# Redesigning a Minibinder Against an FkbM Methyltransferase Domain

The target is the methyltransferase FkbM domain-containing protein from unclassified *Vulcanisaeta*; the sequence shown may be only one domain of it.

Target sequence: MGRFGVDPNDAVLKMDCEGCEYDIILNDYEHIKLFKELIFEYHSYTVNKPVDDLLNVLSRDYKCEMKGNNNQGIMHCIRK

The binder is a 75-residue minibinder.

Starting binder sequence: MSLTIELKGKGGKRLRIELRNAKKNVEELKKGLKSAKKLIKAHAPNFSPEIARFIIKFLGKIVEIMIKKIEKENQ

Computed backbone of the complex, before any changes:
Amino acid sequence: MGRFGVDPNDAVLKMDCEGCEYDIILNDYEHIKLFKELIFEYHSYTVNKPVDDLLNVLSRDYKCEMKGNNNQGIMHCIRK
Amino acid sequence: MSLTIELKGKGGKRLRIELRNAKKNVEELKKGLKSAKKLIKAHAPNFSPEIARFIIKFLGKIVEIMIKKIEKENQ
Repeated sequence: MGRFGVDPNDAVLKMDCEGCEYDIILNDYEHIKLFKELIFEYHSYTVNKPVDDLLNVLSRDYKCEMKGNNNQGIMHCIRK
Repeated sequence: MSLTIELKGKGGKRLRIELRNAKKNVEELKKGLKSAKKLIKAHAPNFSPEIARFIIKFLGKIVEIMIKKIEKENQ
């Protein structure tokens, strides 16, 4: 439904940028949501933002599993 | 620091773009971005040109963010 000429079923994003995932997901979600699958490390402590900020945005289009704690871990999200 | 994008194209073909920057070196990251753009352009016939342009733009934005982070850490 949120297609901008890209098929999200064909793309996977994996990233570990030590905090930049917040900037990307929170401020550029329209690009993020084009991916069928997201695998990223989150680093709450680096940016002093709760992981729930990411989950609240991602839950619009993704079912996510988190492995880790409130400070850091791995998020694996699959498009609903 | 790393970034991987995987695209599945026509006939089950796959394109994997990988940027690794464990040493947080701005020039290596810029070289990696340049190489990734070439690879995406070379494989564009296997995907839509629109997807290729979109991924190139997205990669550019991510690399810019990564460079800014590295530059702050080096101050």

All structures and outcomes here were computed, and no binding effect has been tested by experiment.

The site combines a target strand, A11 to D16, with nearby helix residues such as C20, D23, I24, H31 and L34, and the loop residue F35. The binder's first strand pairs with the target strand: the backbones of binder S2, T4, E6 and K8 hydrogen-bond with target D16, K14, V12 and D10. Between them, binder M1, L3, I5 and L7 turn greasy side chains toward target C17, L13, F35 and A11. The binder's second helix supplies the rest, with F58 at its center, resting against target L13, I24, H31 and F35.

Each trial below altered the working design, meaning the best design so far, and was compared with it. Only a higher-ranking design replaced it.

## 1. K24->P and F58->M

Binder K24, in a loop, formed a salt bridge with target E18. Binder F58, on the second helix, packed against target L13, I24, H31 and F35. The mutations replaced a charged residue with rigid proline and an aromatic ring with a flexible thioether chain.

The pair was predicted to be strongly deleterious, so the working design stayed as it was. The model gave no dependable placement for either new residue. A likely reason is the loss of both the lysine's charge and the phenylalanine's ring, though the trial cannot divide the blame.

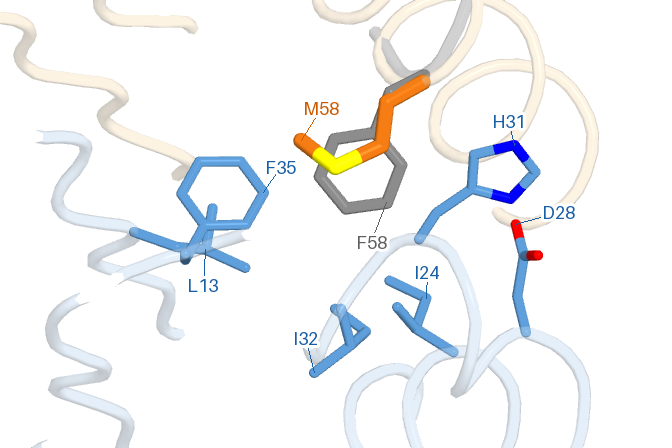
Close-up of F58->M, with the old side chain in gray, the new one in orange and target residues L13, I24, D28, H31, I32 and F35 in blue. Only one of the repeated predictions is pictured each time, with dashes for its possible hydrogen bonds; the text follows the consensus of the predictions, so the two can differ.

## 2. E6->L and F54->G

Binder E6, on the first strand, held target V12 through its backbone, while its charged side chain had no listed partner. Binder F54, on the second helix, packed against target H31 and L34. The mutations made position 6 greasy and removed the side chain at position 54.

This design ranked higher and became the working design, carrying both mutations. L6 kept the backbone hydrogen bond with target V12, while G54 made only faint contact with H31 and L34. Removing an unpaired negative charge may have helped at position 6. The contacts do not explain why losing the F54 ring was tolerated, and the two effects were not separated.

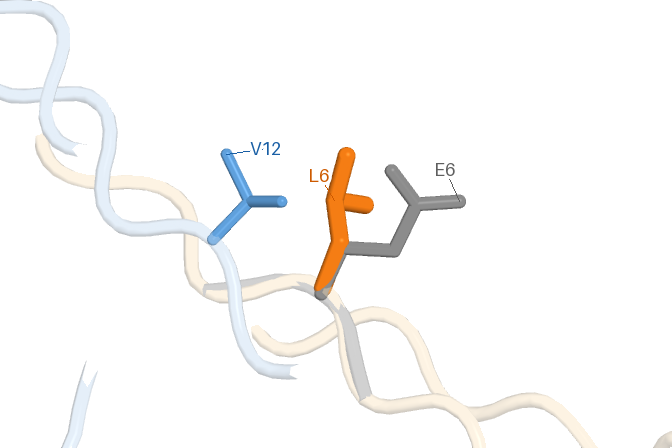
Close-up of E6->L beside target residue V12.

## 3. M1->L and L7->K

Both residues sit on the binder's first strand, where M1 packed against target C17 and L7 against target A11. One mutation exchanged two greasy side chains; the other introduced a positive charge.

In silico, the pair underperformed the working design by a wide margin and was dropped. L1 still packed against C17, and K7 reached both D10 and A11, but neighboring K8 lost its backbone hydrogen bond with target D10. The charged lysine probably suited the spot beside small, nonpolar A11 poorly, although M1->L may have contributed.

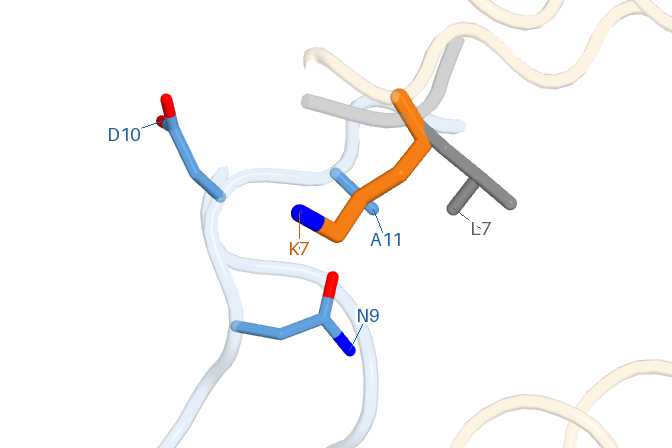
Close-up of L7->K near target residues N9, D10 and A11.

## 4. L3->Q and L6->N

Binder L3 packed against target L13 and M15. Binder L6 held V12 through its backbone. Both mutations put polar amides in place of leucines on the first strand.

The modelled interaction became much weaker, and the working design was kept. Q3 gained a side-chain hydrogen bond to the backbone of target D16 and still touched M15, but lost L13. N6 preserved the backbone bond with V12. The new hydrogen bond probably did not repay the lost greasy contact, though N6 may share responsibility.

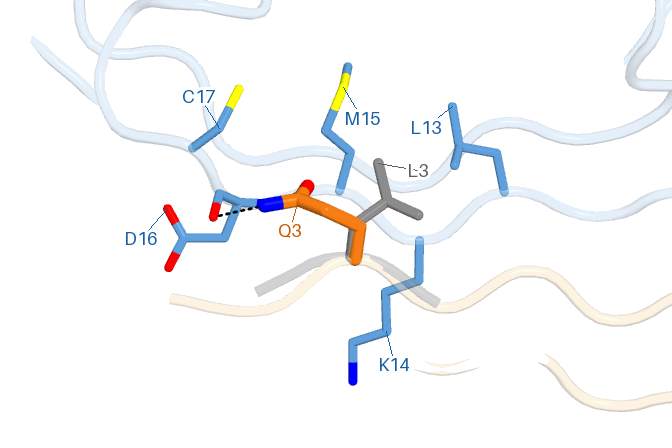
Close-up of L3->Q among target residues L13, K14, M15, D16 and C17.

## 5. F58->M and K61->R

Here F58->M was paired with a different partner. In the working design, F58 packed against target L13, I24, H31, I32 and F35, and K61, further along the same helix, formed a salt bridge with target D28. K61->R kept the positive charge.

The pair ranked lower, and neither mutation was carried forward. M58 retained L13, H31 and F35 but lost I24 and I32. R61 kept the salt bridge and also packed against D28. The lost aromatic contacts are the likelier cause, since the charge pair survived.

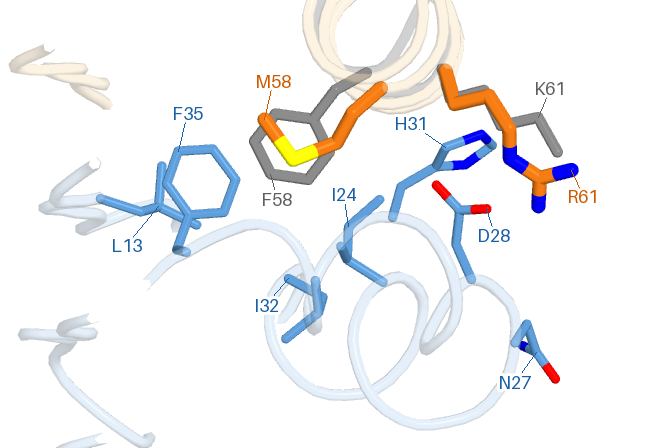
Close-up of F58->M and K61->R with target residues L13, I24, N27, D28, H31, I32 and F35.

## 6. L19->F and N74->E

Neither residue had a steady contact with the target: L19 lies on the binder's second strand and N74 near the end of its second helix. The mutations enlarged one greasy side chain and added a negative charge.

Even so, the design was predicted to be deleterious, and the working design stood. F19 and E74 also lacked steady target contacts, so the interface offers no explanation. An effect within the binder itself is possible but not shown.

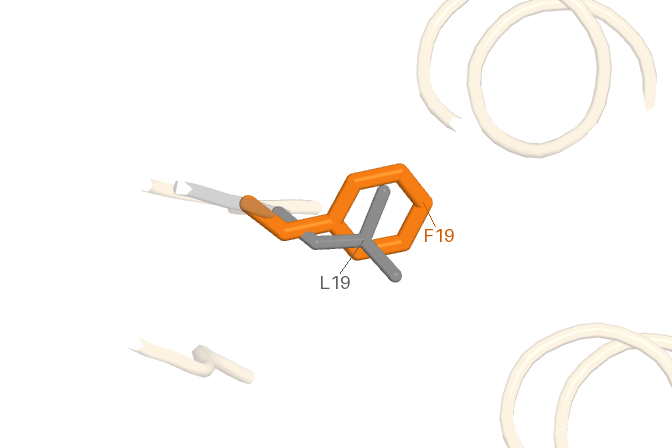
Close-up of L19->F, where no target residue is close enough to be drawn.

## 7. L6->M and I51->V

Binder L6 held target V12 by its backbone, and I51, on the second helix, made slight contact with target N9 and L34. Both mutations kept the side chains nonpolar.

The result was predicted to be neutral, and the working design was retained. M6 kept the backbone bond and added side-chain packing on V12, while V51 lost its slight contact with L34. Similar greasy character probably explains why so little changed.

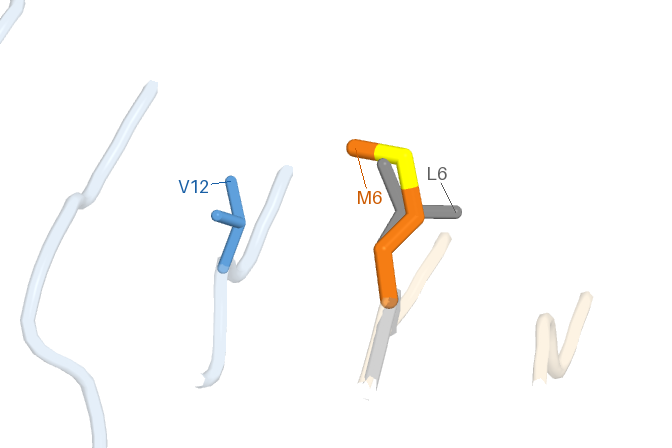
Close-up of L6->M beside target residue V12.

## 8. I5->P and K24->R

Binder I5 packed against target F35 from the first strand, and K24 lightly touched target E18. The mutations placed proline within the strand and exchanged one positive residue for another.

This design ranked far lower and was rejected. The whole pose shifted: P5 and R24 had no steady target contact, S2 and T4 lost their backbone bonds with D16 and K14, and L3 lost L13. Binder R14 gained salt bridges with target D10 and E37, evidently too little to compensate. Proline generally disrupts strands, which fits the lost pairing.

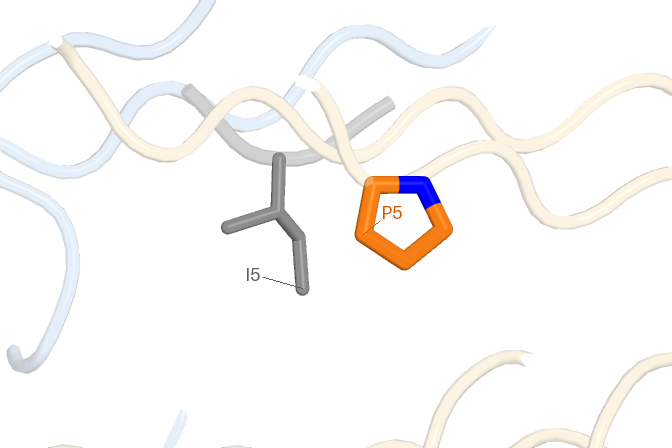
Close-up of I5->P, with the old binder laid onto the new pose and no target residue close enough to be drawn.

## 9. L6->Y and I65->V

Binder L6 contributed its backbone bond with target V12. Binder I65, on the second helix, packed against target D23 and I24. The mutations introduced a large aromatic residue and trimmed a greasy one.

The two designs were predicted to be nearly equal, so the working design did not change. Y6 kept the backbone bond and packed against V12 and K14; V65 kept D23 but lost I24. The added aromatic surface may have offset the smaller residue's loss.

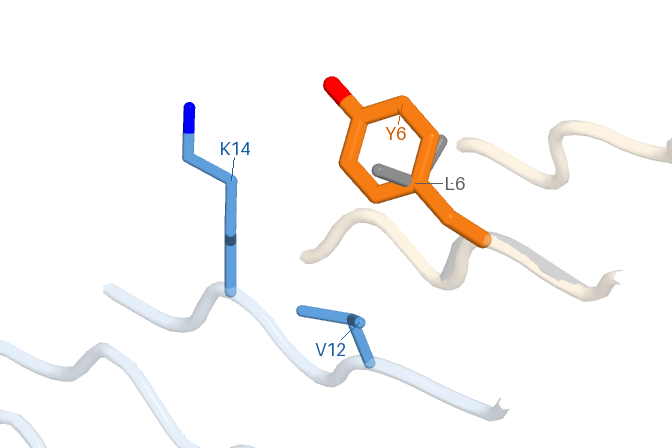
Close-up of L6->Y with target residues V12 and K14.

## 10. S2->P and F58->M

Binder S2 paired with target D16 through its backbone, and F58 again filled the greasy pocket formed by L13, I24, H31, I32 and F35. The mutations combined proline near the strand's start with methionine in that pocket.

The modelled interaction weakened greatly, and the working design remained. P2 kept the bond with D16, and M1 gained contact with target E18, but M58 again lost I24 and I32. Losing the ring's contacts probably contributed; the share due to proline is unclear.

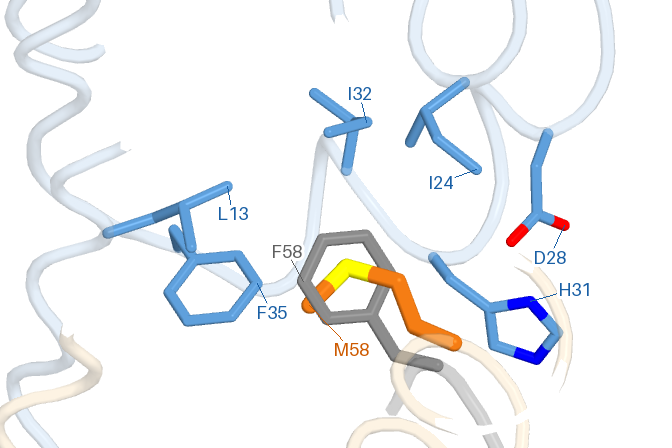
Close-up of F58->M among target residues L13, I24, D28, H31, I32 and F35.

## 11. I5->K and I51->Q

Binder I5 packed against target F35, and I51 lightly touched N9 and L34. Both mutations replaced greasy side chains, one with a charged residue and the other with a polar one.

The pair was predicted to be strongly deleterious and was not kept. Neither new residue had a reliable modelled position. A lysine charge facing the aromatic F35 is a plausible cause, but I51->Q cannot be excluded.

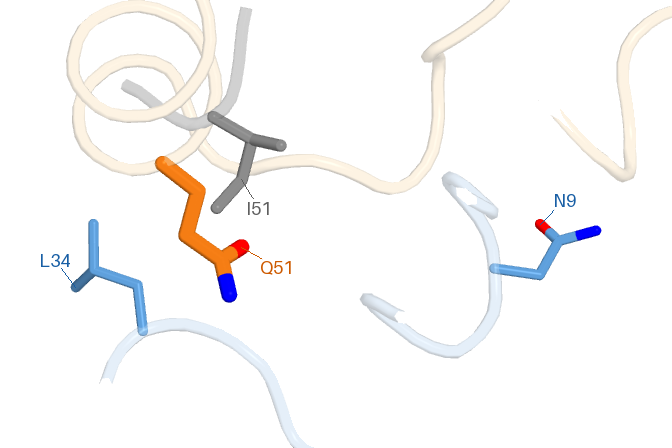
Close-up of I51->Q near target residues N9 and L34.

## 12. M1->Q and K24->L

Binder M1 packed against target C17, and K24 made faint contact with E18. The mutations made the strand's first residue polar and removed the loop's positive charge.

This version ranked far below the working design, which was left unchanged. Q1 still packed against C17, and L24 had no steady contact. Such small changes do not account for so large a drop.

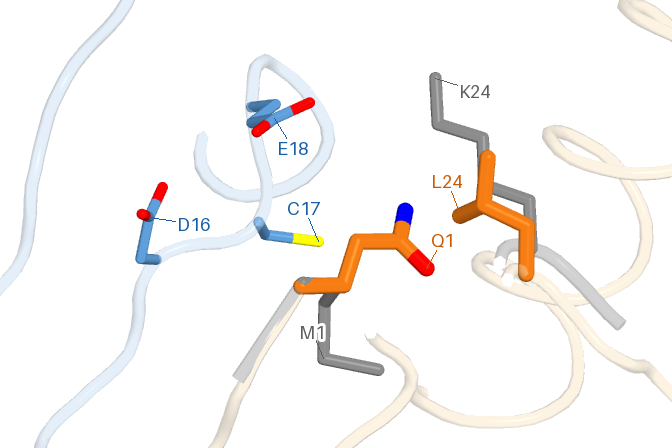
Close-up of M1->Q and K24->L with target residues D16, C17 and E18.

## 13. S2->Q and I51->E

Binder S2 held target D16 through its backbone, while I51 lightly touched N9 and L34. The mutations lengthened a polar side chain and put a negative charge on the helix.

The design underperformed in silico, and the working design was kept. Q2 preserved the backbone bond. E51 brushed several target residues, including D7, N9 and L34, without firm packing. Repulsion between E51 and the like-charged D7 is a reasonable inference.

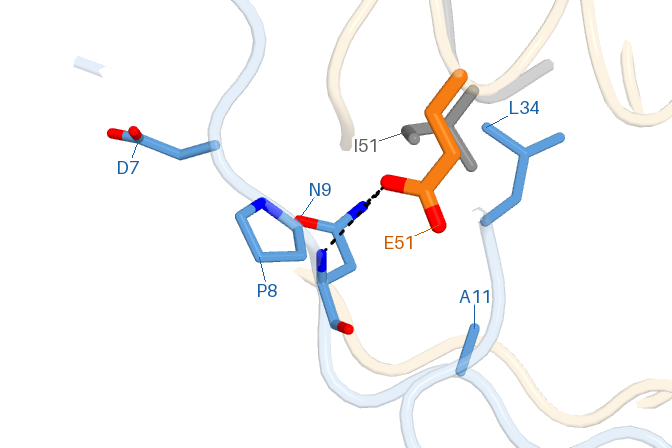
Close-up of I51->E among target residues D7, P8, N9, A11 and L34.

## 14. K24->R and K57->E

Binder K24 lightly touched target E18, and K57, on the second helix, lightly touched target H31. The mutations preserved the charge at position 24 and reversed it at position 57.

The pair was predicted to be beneficial and became the new working design. E57 packed against H31 and hydrogen-bonded to it, while R24 lost steady contact. Binder K69 gave up its hydrogen bond to the backbone of E18 but gained packing on C20 and a salt bridge with D23. Glutamate's ability to hydrogen-bond with histidine probably helped, though the mutations were not tested separately.

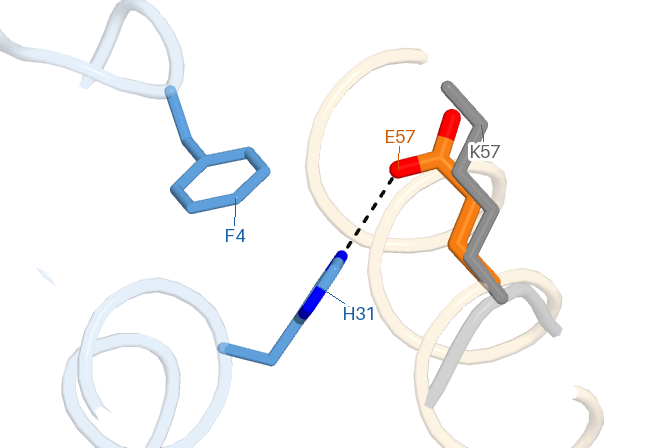
Close-up of K57->E near target residues F4 and H31.

## 15. I51->F and K69->Q

Binder I51 now packed against target N9, and K69 packed against C20 and bridged to D23. The mutations enlarged one greasy side chain and removed a positive charge.

The outcome was predicted to be neutral, leaving the working design in place. F51 reached N9, A11 and L34. Q69 kept C20 but lost the salt bridge, while binder I55, K61 and I65 gained contacts with L34, D28 and I24. The added packing may have balanced the lost charge pair.

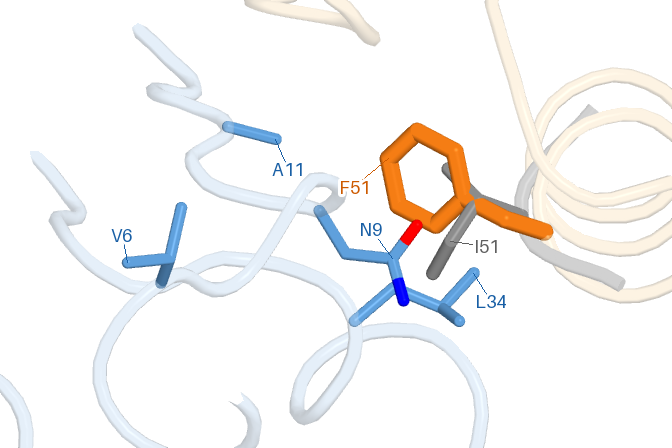
Close-up of I51->F with target residues V6, N9, A11 and L34.

## 16. T4->F and I5->Y

These neighbors lie on the first strand: T4 paired with target K14 through its backbone, and I5 packed against F35. Both mutations introduced bulky aromatic rings.

The design ranked far lower, and the working design survived intact. Neither ring had a trustworthy modelled position. Excess bulk is a likely reason, but the trial does not show which residue mattered more.

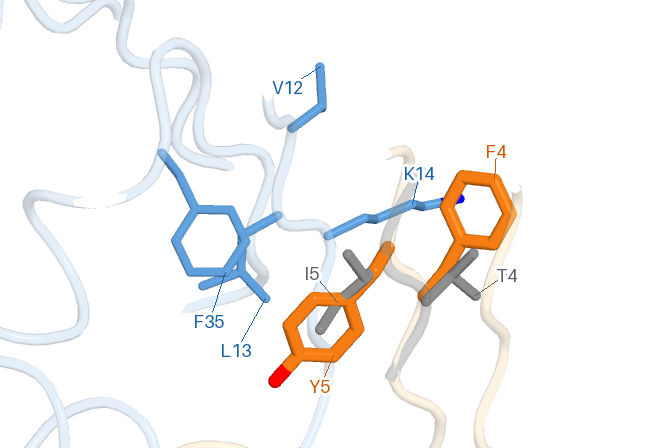
Close-up of T4->F and I5->Y near target residues V12, L13, K14 and F35.

## 17. L6->Y and K69->Q

Binder L6 held V12 by its backbone, and K69 packed on target C20 and bridged to D23. The mutations combined an aromatic residue on the strand with an uncharged one on the helix.

Predicted binding was about the same, so the working design was not replaced. Y6 kept the backbone bond and packed against V12; Q69 made only faint contacts, including C20 and D23. L3 gained M15 and K61 gained D28, while K8 lost its packing on D10. Y6's added surface may have offset the missing lysine charge.

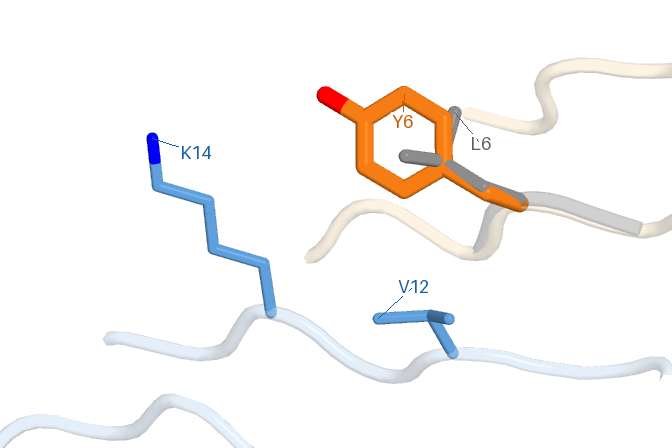
Close-up of L6->Y with target residues V12 and K14.

The best design overall was therefore the one from trial 14, carrying E6->L, F54->G, K24->R and K57->E. It was predicted to be far better than the starting design.

Final binder sequence: MSLTILLKGKGGKRLRIELRNAKRNVEELKKGLKSAKKLIKAHAPNFSPEIARGIIEFLGKIVEIMIKKIEKENQ

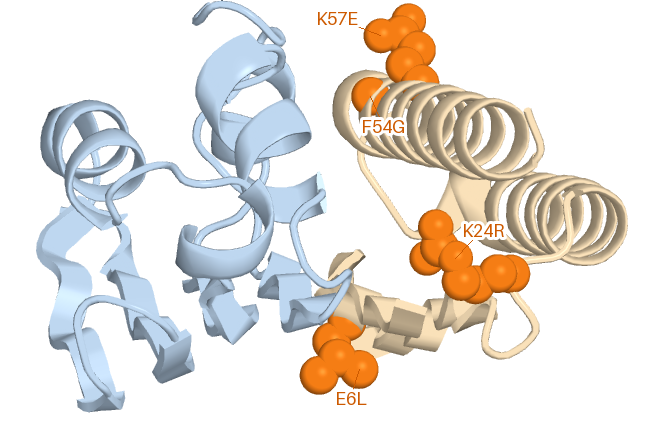
The whole final complex, with the target in pale blue, the binder in pale orange and the side chains that differ from the start as orange spheres.

## What this target wants from a binder

The predictions favor a first strand that pairs with target residues D10 to D16 while presenting greasy side chains. Position 5 should stay isoleucine: proline, lysine and tyrosine all accompanied large losses, though each had a partner mutation. Leucine is the safer choice at positions 3 and 7, where the polar or charged substitutes appeared only in losing pairs. Position 6 accepts leucine, methionine or tyrosine; asparagine appeared only in a losing pair. Changes at positions 1 and 2 also fared badly, but their own effects remain unresolved.

On the second helix, phenylalanine is favored at position 58, since methionine ranked lower with every partner tried. Position 51 tolerates valine, isoleucine or phenylalanine, whereas glutamate and glutamine appeared in losing pairs. Glutamate at position 57 suits target H31, with the caution that it arrived alongside K24->R. Lysine at position 69 can bridge to D23, yet glutamine was neutral in both pairs that carried it, so that charge looks useful rather than essential.

The main things to avoid are proline in the pairing strand, charge facing F35 or A11, and loss of the aromatic ring at position 58. Preserved backbone bonds alone are not enough: several losing designs kept them.